A Three-Helix Minibinder on the Acidic Face of a Carrier Domain

The target was a carrier domain-containing protein from Desulfosarcina, and the sequence used may be only one domain of it. Carrier domains are small helical proteins that ferry chemical intermediates on an arm attached to a conserved serine.

Target sequence: MREEEIDRIVLEMLGQVAPEAPLGGIVANLPFRDQFEFDSVDFLSFILKLESQTGLKISEMDYPRLASLAGCRSYLNRA

The binder was a minibinder of 87 residues. The design from which the work began had this sequence.

Starting sequence: SPEAEERKQPIYKLMVLYIGRLARRLSEAAGGGVEAYILEQAGKLKAEVADRLAEVPDDASPRAVKKSLHRLVDAAFERLAREVGVQ

Here is the predicted structure of the unmutated complex.
Amino acid sequence: MREEEIDRIVLEMLGQVAPEAPLGGIVANLPFRDQFEFDSVDFLSFILKLESQTGLKISEMDYPRLASLAGCRSYLNRA
Amino acid sequence: SPEAEERKQPIYKLMVLYIGRLARRLSEAAGGGVEAYILEQAGKLKAEVADRLAEVPDDASPRAVKKSLHRLVDAAFERLAREVGVQ
């Protein structure tokens, strides 16, 4: 997937999970939970939405890589 | 209403998955000998979540409901972790 497509998917899923998130101002290197209200249940919901949208099965061992936009880019680019 | 029940189904499934993750992590941390007890307590918690969801008003915010259930589940697992000797 191209980075622009990855960003679009990730931001759309974040907006569905956390409607109050400031999607236009997300700092790529920081964890989502450090930028807006995004708890462990939100994160799990986000992962499930990513799996549904991309058709990928995401191992729990990889969840820490998906905690930021930059991590999502790295993970989804290799798919 | 059927519409309200449809909205509750994804929340219940999400919470069941979350409880399952916490139960697995706690079982791994506690070591052998307590897995069956942890699973039994997780099953009771899933039933409590179902009961709480049945009581949710039809106009309740899905996000507020998820946050309330998240706090309930986290508190239950904090107590369970202390009970089985994990901190």

All structures and binding effects described here were predicted by computation, and none was measured.

The site on the target combined a greasy strip with a good deal of negative charge. Val41, Leu44 and Leu48 supplied the greasy part, with Ser40 and Ser45 beside them. Glu20, Glu37, Asp39 and Asp42 formed an acidic cluster on one side, and Glu60 lay near Tyr63 on another. The binder met this surface with two helices. From its first helix, Leu14, Met15, Leu17 and Tyr18 covered the greasy strip, while Arg21 and Arg24 formed salt bridges with target Glu60. From its third helix, Arg63 and Lys67 faced the acidic cluster, and His70 sat over Asp39, Ser40 and Val41. Arg63 also hydrogen-bonded to the target's backbone at Val17 and Glu37.

The first variant carried R21V, in the first helix. Arg21 had packed against target Leu44, Glu60 and Tyr63 and had formed a salt bridge with Glu60. Next to the incumbent, the R21V variant was predicted to bind the target worse, and the starting design was kept. Val21 made only a loose contact with Glu60. The likely reason is that a short, uncharged side chain could not replace the arginine's charge pairing.

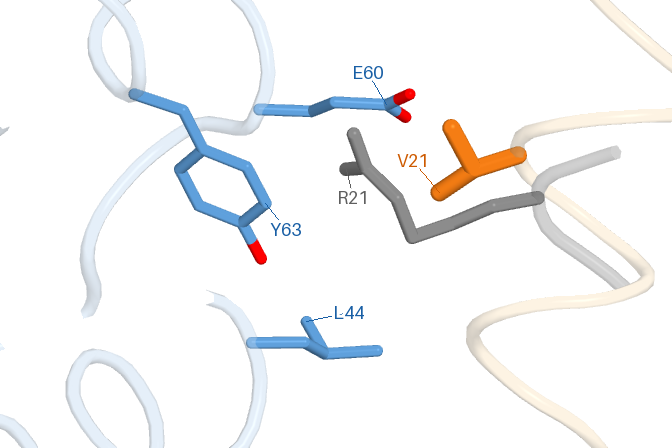
Close-up of R21V with target Leu44, Glu60 and Tyr63; the old side chain is gray, the new one orange and the target's residues blue. Here and below, any dashes link polar atoms that lie close in one sampled model; the discussion ignores those that don't recur across predictions.

The next variant combined R21V with E28R. Arg21 had the contacts just described, whereas Glu28, further along the same helix, had no steady contact with the target. Seemingly, the variant's predicted affinity was higher than the incumbent's, and both substitutions were carried forward. Val21 lightly touched Glu60 and Tyr63, and Arg28 came loosely near Glu60 and Met61, while Arg63 lost its packing on Ala18 and its salt bridge with Glu20. Since R21V alone had been predicted to weaken binding, the gain depended on E28R, probably because it exchanged a negative charge for a positive one near an acidic surface.

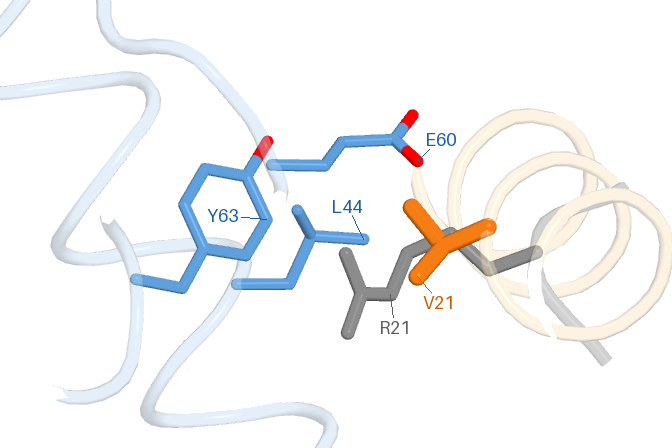
Close-up of R21V, from the variant that also carried E28R, with target Leu44, Glu60 and Tyr63.

M15F and D74N came together in the next variant. Met15 had packed on target Val41, and Asp74, in the third helix, had made no steady contact. The variant looked like a better binder than the incumbent in the predictions, and it became the new incumbent. Phe15 still packed on Val41, and Asn74 still had no steady contact. Elsewhere, Arg63 regained Ala18 and its salt bridge with Glu20, and Lys67 packed on Asp39. An aromatic ring suits a greasy neighbor, and losing a negative charge may have eased repulsion, but the two effects cannot be separated.

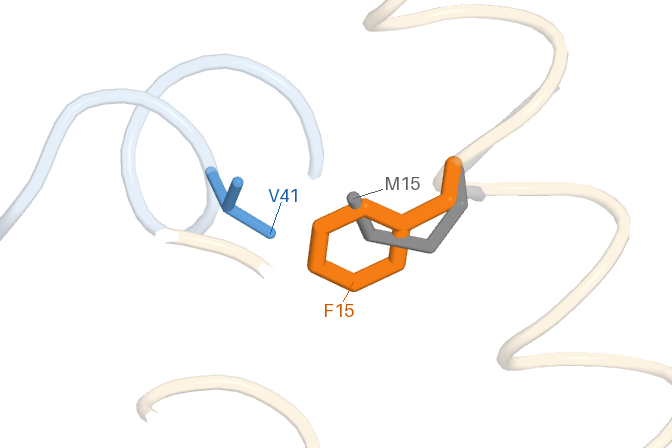
Close-up of M15F with target Val41.

L17K was then tried alone. Leu17 had packed on target Leu48. The variant was predicted to be likely to bind the target more avidly than the incumbent, and Lys17 was carried forward. The lysine packed on both Leu44 and Leu48. Tyr18 and His70 each gained a hydrogen bond to Ser40, although Arg63 lost its packing on Ala18 and Lys67 its packing on Asp39. Lysine probably suited this spot because its long carbon chain could lie along greasy residues while its positive charge favored an acidic target.

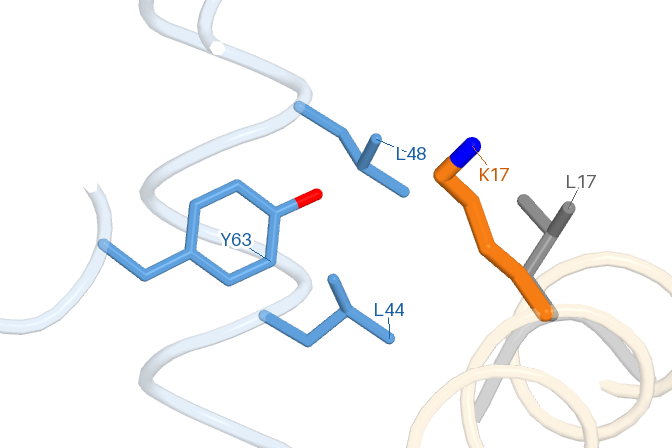
Close-up of L17K with target Leu44, Leu48 and Tyr63.

Attention moved to the third helix with R63L plus K67E. Arg63 had hydrogen-bonded to the backbone of target Val17 and formed salt bridges with Glu20 and Asp42; Lys67 had formed salt bridges with Glu37, Asp39 and Asp42. Next to the incumbent, this variant was predicted to bind the target far worse, and it was set aside. The model gave no dependable placement for the complex, so no new contacts can be described. The pair removed two positive charges and put a negative one opposite acidic residues, which would be expected to repel.

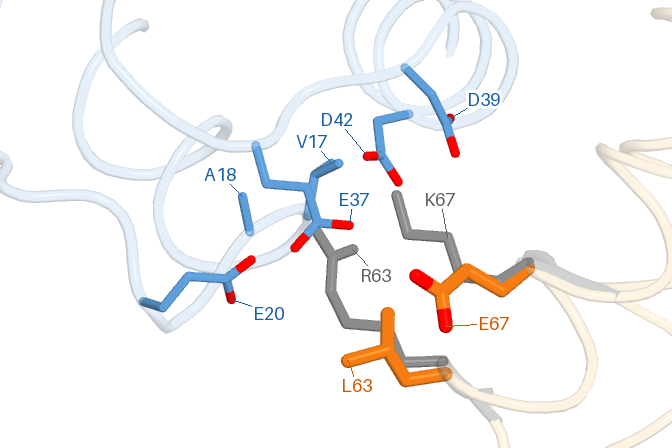
Close-up of R63L and K67E, with the variant laid onto the earlier design's pose, beside target Val17, Ala18, Glu20, Glu37, Asp39 and Asp42.

A triple variant carried K17R, R25E and R63H. Lys17 had packed on target Leu44 and Leu48, Arg25 had only brushed Tyr63, and Arg63 had held Val17, Glu20 and Asp42 as before. Seemingly, the variant's predicted affinity was much lower than the incumbent's, so the incumbent stayed. Arg17 kept both leucines and added a salt bridge with Glu51 and a hydrogen bond to Tyr63. Glu25 and His63, however, had no steady contact. The new contacts at position 17 evidently did not make up for the other changes, of which the loss of Arg63's charge pairing was the most visible.

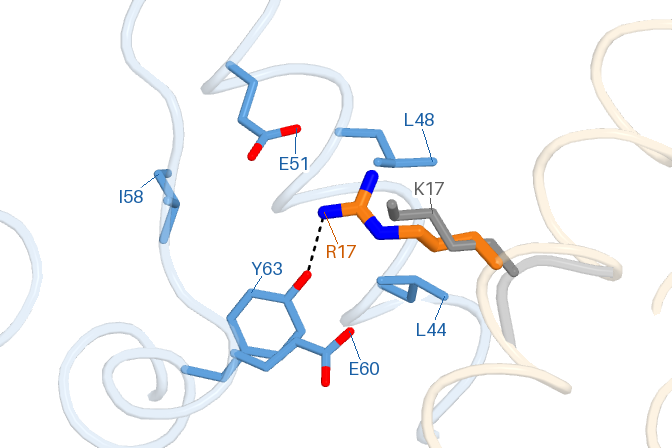
Close-up of K17R with target Leu44, Leu48, Glu51, Ile58, Glu60 and Tyr63.

The following variant joined F15Y, Y18F and N74D. Phe15 had packed on target Val41; Tyr18 had packed on Ser40, Val41 and Leu44 and hydrogen-bonded to Ser40; Asn74 had lain loosely near Ser40. The variant looked like a far worse binder than the incumbent in the predictions, and none of its changes was kept. Tyr15 and Phe18 retained the packing, but Phe18, lacking a hydroxyl, lost the hydrogen bond, and Asp74 made no steady contact. The binder also shifted on the target, and Arg63 lost its polar contacts. Which substitution caused the shift cannot be told.

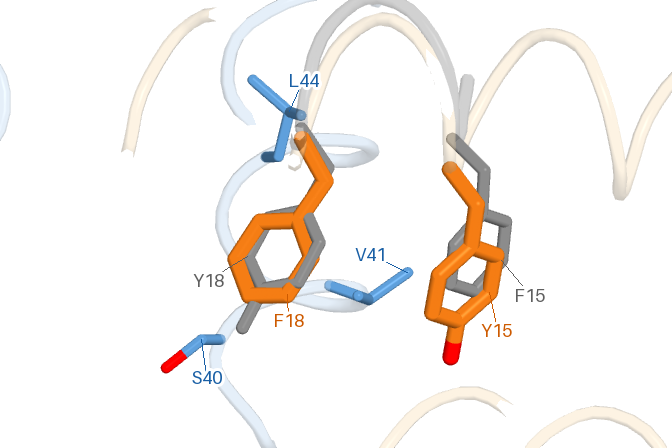
Close-up of F15Y and Y18F with target Ser40, Val41 and Leu44.

L14R and R28Q were tested together. Leu14 had packed on target Val41, Leu44 and Ser45, and Arg28 had made only light contact with Met61. The variant was predicted to be likely to bind the target far less avidly than the incumbent, which was retained. No reliable arrangement emerged from the model. A charged side chain in place of leucine was probably a poor match for the greasy strip, though R28Q also removed a positive charge.

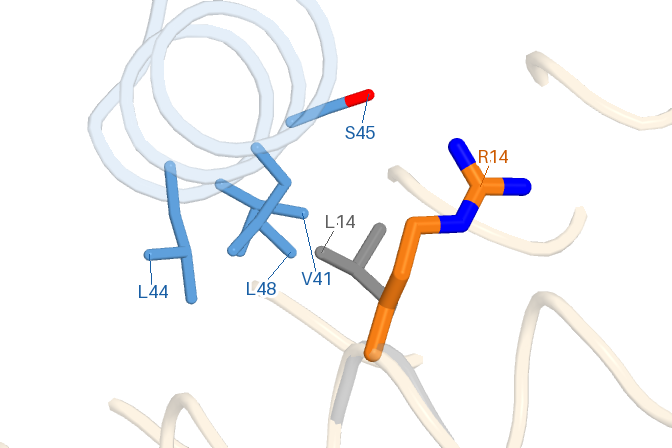
Close-up of L14R, with the variant laid onto the earlier design's pose, beside target Val41, Leu44, Ser45 and Leu48.

V21I and K67I made up the next variant. Val21 had packed on target Glu60, and Lys67 had formed its salt bridges with Glu37, Asp39 and Asp42. Next to the incumbent, the variant was predicted to bind the target far worse, and it was not adopted. Ile21 reached Leu44 as well as Glu60, but Ile67 had no steady contact. Tyr18 stopped packing on Ser40, and Arg63 lost its hold on Val17 and Glu20. The loss of lysine's charge beside three acidic residues is the likelier cause, though the pair was not separated.

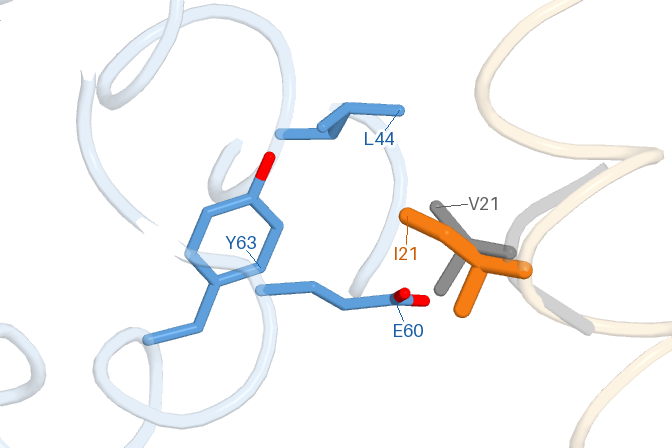
Close-up of V21I with target Leu44, Glu60 and Tyr63.

Next came R28W with R63Q. Arg28 had only grazed target Met61, while Arg63 had bonded to the backbone of Val17 and paired with Glu20 and Asp42. Seemingly, the variant's predicted affinity was far lower than the incumbent's, and the incumbent remained in place. Trp28 still only grazed Met61, Gln63 found no steady partner, and Lys67 lost its salt bridge with Glu37. Glutamine is polar but uncharged, so it could not have replaced arginine's salt bridges.

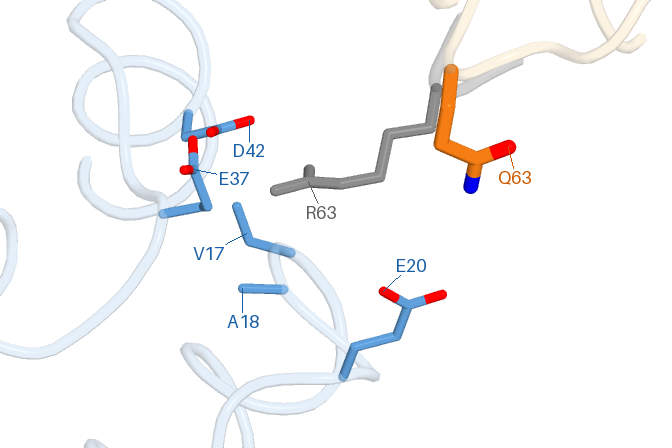
Close-up of R63Q with target Val17, Ala18, Glu20, Glu37 and Asp42.

Another triple variant held K17R, R24M and R63Y. Lys17 had packed on target Leu44 and Leu48, Arg24 had formed a salt bridge with Glu60, and Arg63 had made its usual contacts with Val17, Glu20 and Asp42. The variant looked like a far worse binder than the incumbent in the predictions, and it was dropped. The model settled on no trustworthy placement. Two of the three substitutions removed a positive charge that had been paired with an acid, which probably mattered, but their shares are unknown.

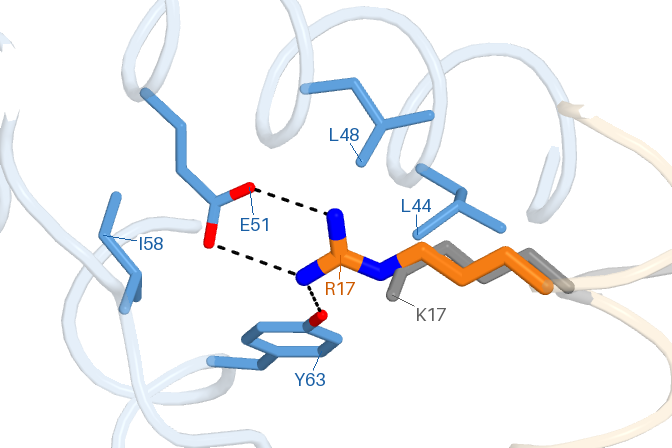
Close-up of K17R, from the variant that also carried R24M and R63Y, with target Leu44, Leu48, Glu51, Ile58 and Tyr63.

G43R was paired with R63L. Gly43, in the binder's second helix, had no steady contact with the target; Arg63 had the contacts already described. The variant was predicted to be likely to bind the target far less avidly than the incumbent, which stood unchanged. Neither Arg43 nor Leu63 made a steady contact. Leucine could neither pair with Glu20 and Asp42 nor hydrogen-bond to Val17's backbone, a probable reason for the decline, although an effect of G43R on the binder itself cannot be excluded.

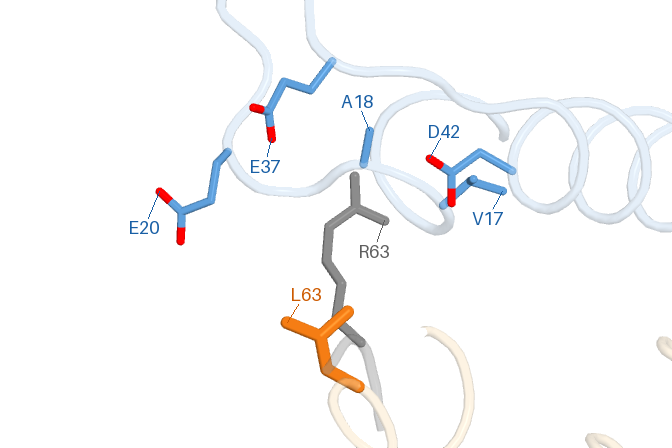
Close-up of R63L with target Val17, Ala18, Glu20, Glu37 and Asp42.

The first helix was changed again with L14Y and V21Q. Leu14 had packed on target Val41, Leu44 and Ser45, and Val21 on Glu60. Next to the incumbent, the variant was predicted to bind the target far worse, and the incumbent was kept. Its placement was too uncertain to describe contacts. Tyrosine is larger than leucine and carries a polar group, so it may have fitted poorly at position 14, but V21Q could have contributed.

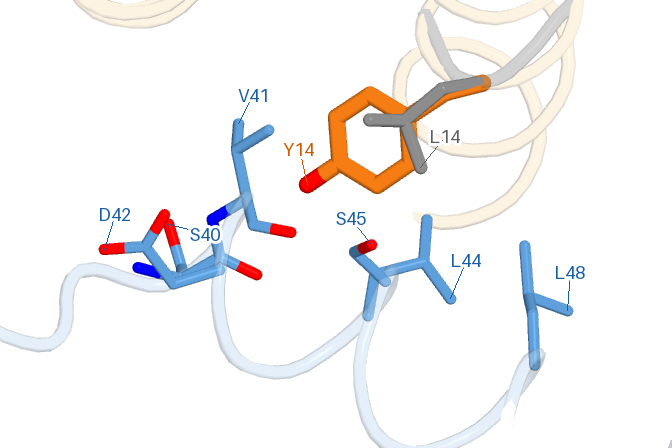
Close-up of L14Y, with the variant laid onto the earlier design's pose, beside target Ser40, Val41, Asp42, Leu44, Ser45 and Leu48.

R63Q and K67M were then combined. Arg63 had held Val17's backbone, Glu20 and Asp42 on the target, and Lys67 had paired with Glu37, Asp39 and Asp42. Seemingly, the variant's predicted affinity was much lower than the incumbent's, and neither substitution was retained. Again the model offered no confident arrangement. The pair took both positive charges away from the acidic cluster, which is the probable reason.

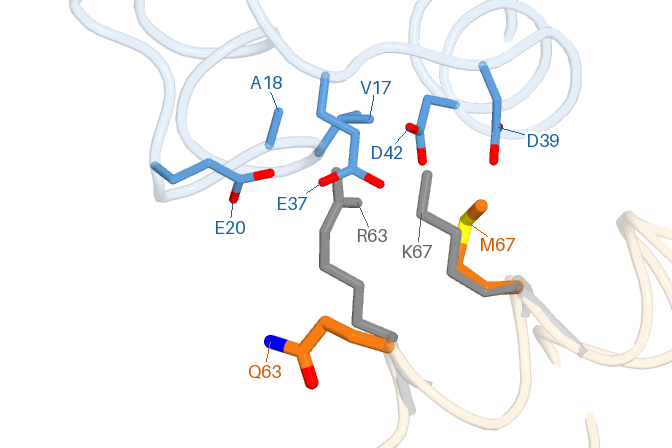
Close-up of R63Q and K67M, with the variant laid onto the earlier design's pose, beside target Val17, Ala18, Glu20, Glu37, Asp39 and Asp42.

L14S was tested alone. Leu14 had packed on target Val41, Leu44 and Ser45. The variant looked like a far worse binder than the incumbent in the predictions, and Leu14 stayed. No dependable new contacts could be drawn from the model. With no other substitution present, the predicted loss belonged to this position: serine is small and polar, and probably left the greasy strip poorly covered.

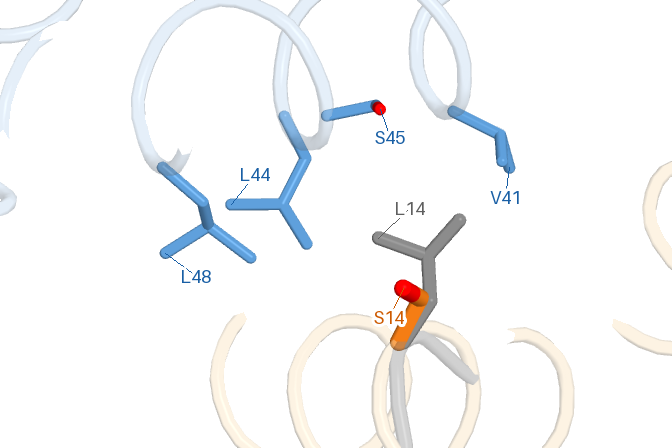
Close-up of L14S, with the variant laid onto the earlier design's pose, beside target Val41, Leu44, Ser45 and Leu48.

The next variant contained R24K and H70L. Arg24 had formed a salt bridge with target Glu60, and His70 had packed on Asp39 and Val41 while hydrogen-bonding to Asp39 and Ser40. The variant was predicted to be likely to bind the target far less avidly than the incumbent, and it was discarded. Lys24 kept the salt bridge and packed on Glu60, and Leu70 kept the packing but not the hydrogen bonds. Tyr18 also lost its hydrogen bond to Ser40, and Arg63 its contacts with Val17 and Glu20. The loss of histidine's polar contacts may have contributed, but the pair leaves this open.

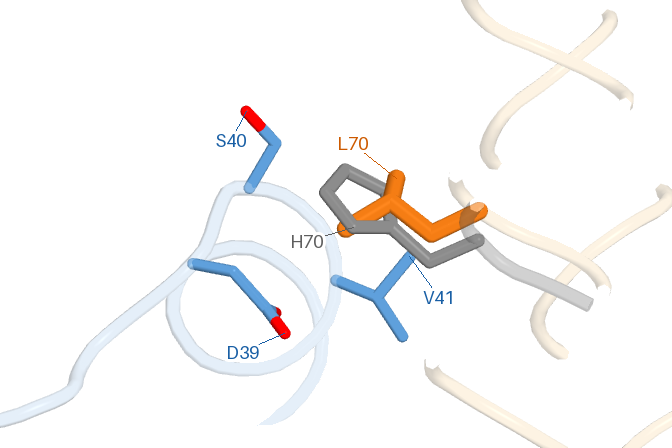
Close-up of H70L with target Asp39, Ser40 and Val41.

K13E, L22Q and L45I were introduced together, the first two in helix 1 and the third in helix 2. None of the original residues had a steady contact with the target. Next to the incumbent, the variant was predicted to bind the target better, and all three substitutions were carried forward. The new residues made no steady contact either, while Lys17 lost its packing on Leu44 and His70 its hydrogen bond to Asp39. The contacts therefore do not explain the gain.

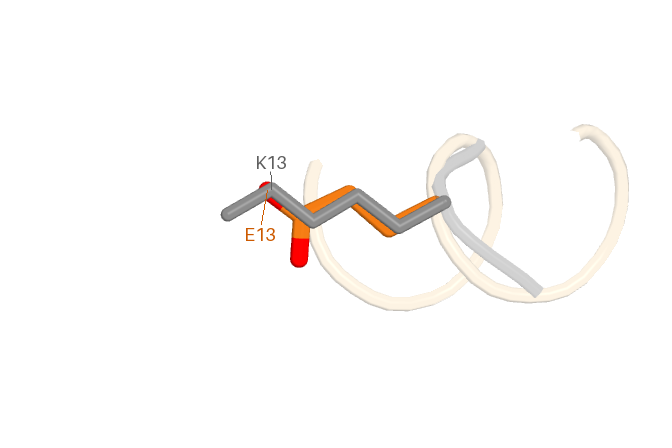
Close-up of K13E, with no target residue close enough to be drawn.

R24H was examined alone. Arg24 had formed a salt bridge with target Glu60. Seemingly, the variant's predicted affinity was lower than the incumbent's, and Arg24 was kept. His24 made no steady contact, although Lys17 packed on Leu44 again and His70 recovered its hydrogen bond to Asp39. Histidine is shorter than arginine and less reliably charged, so the lost pairing with Glu60 is the likely reason.

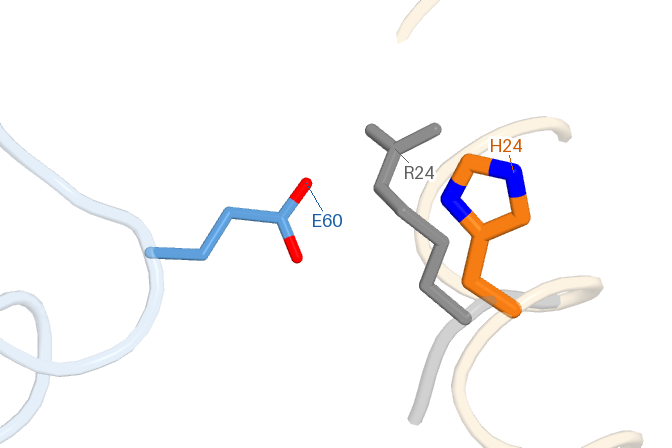
Close-up of R24H with target Glu60.

K17Y was joined with H70F. Lys17 had packed on target Leu48, and His70 had packed on Asp39 and Val41 and hydrogen-bonded to Ser40. The variant looked like a far worse binder than the incumbent in the predictions, and the incumbent was left as it was. The model gave no firm placement. Both substitutions brought in aromatic rings, at the cost of a positive charge at 17 and of histidine's hydrogen-bonding ability at 70; either loss may have mattered.

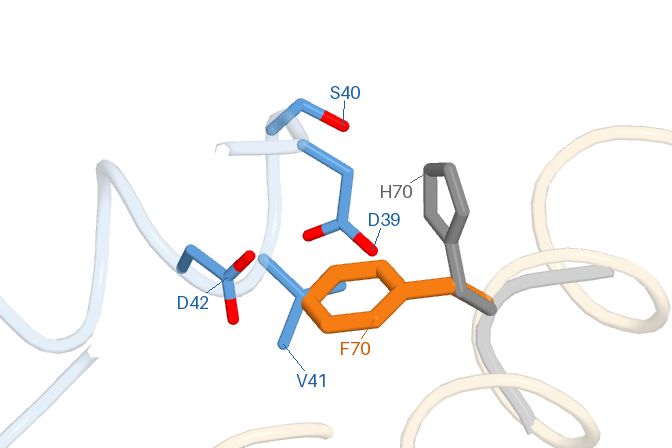
Close-up of H70F, with the variant laid onto the earlier design's pose, beside target Asp39, Ser40, Val41 and Asp42.

The best design overall was thus the one that had gained K13E, L22Q and L45I, on top of R21V, E28R, M15F, D74N and L17K. It was predicted to bind far better than the starting design, with a confidently modelled interface.

Final sequence: SPEAEERKQPIYELFVKYIGVQARRLSRAAGGGVEAYILEQAGKIKAEVADRLAEVPDDASPRAVKKSLHRLVNAAFERLAREVGVQ

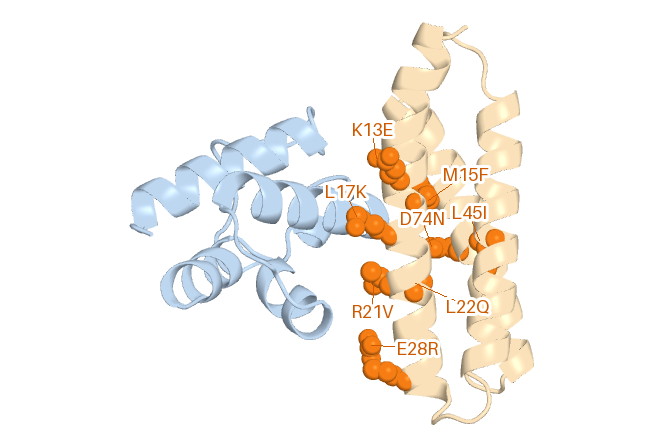
The whole final complex, with the target pale blue, the binder pale orange and the side chains that differ from the start shown as orange spheres.

Taken together, the predictions favored a binder that answered both characters of this surface. For the greasy strip of Val41, Leu44 and Leu48, they favored leucine at position 14, where serine alone was costly and arginine and tyrosine fared badly in company. Phenylalanine at 15 and tyrosine at 18 served in the best design, the latter adding a hydrogen bond to Ser40, though neither was isolated. Lysine at 17 was favored over leucine in a direct comparison; arginine and tyrosine there were tried only alongside other changes.

For the acidic residues, the predictions favored positive charge. Arg24 was the best-supported case, since histidine alone weakened predicted binding. Arginine at 63 and lysine at 67 faced Glu20, Glu37, Asp39 and Asp42, and every variant that replaced either was predicted to be far worse, though always with other substitutions present. Arginine at 28 helped when valine stood at 21, even with little direct contact. Histidine at 70 appeared useful for its mixture of packing and hydrogen bonding, but that remains tentative.

What the predictions advised against was placing polar or charged groups at position 14, and neutral or negative ones at 63 and 67. They also gave a caution: added contacts did not guarantee a gain, and one improvement came from residues that did not touch the target at all.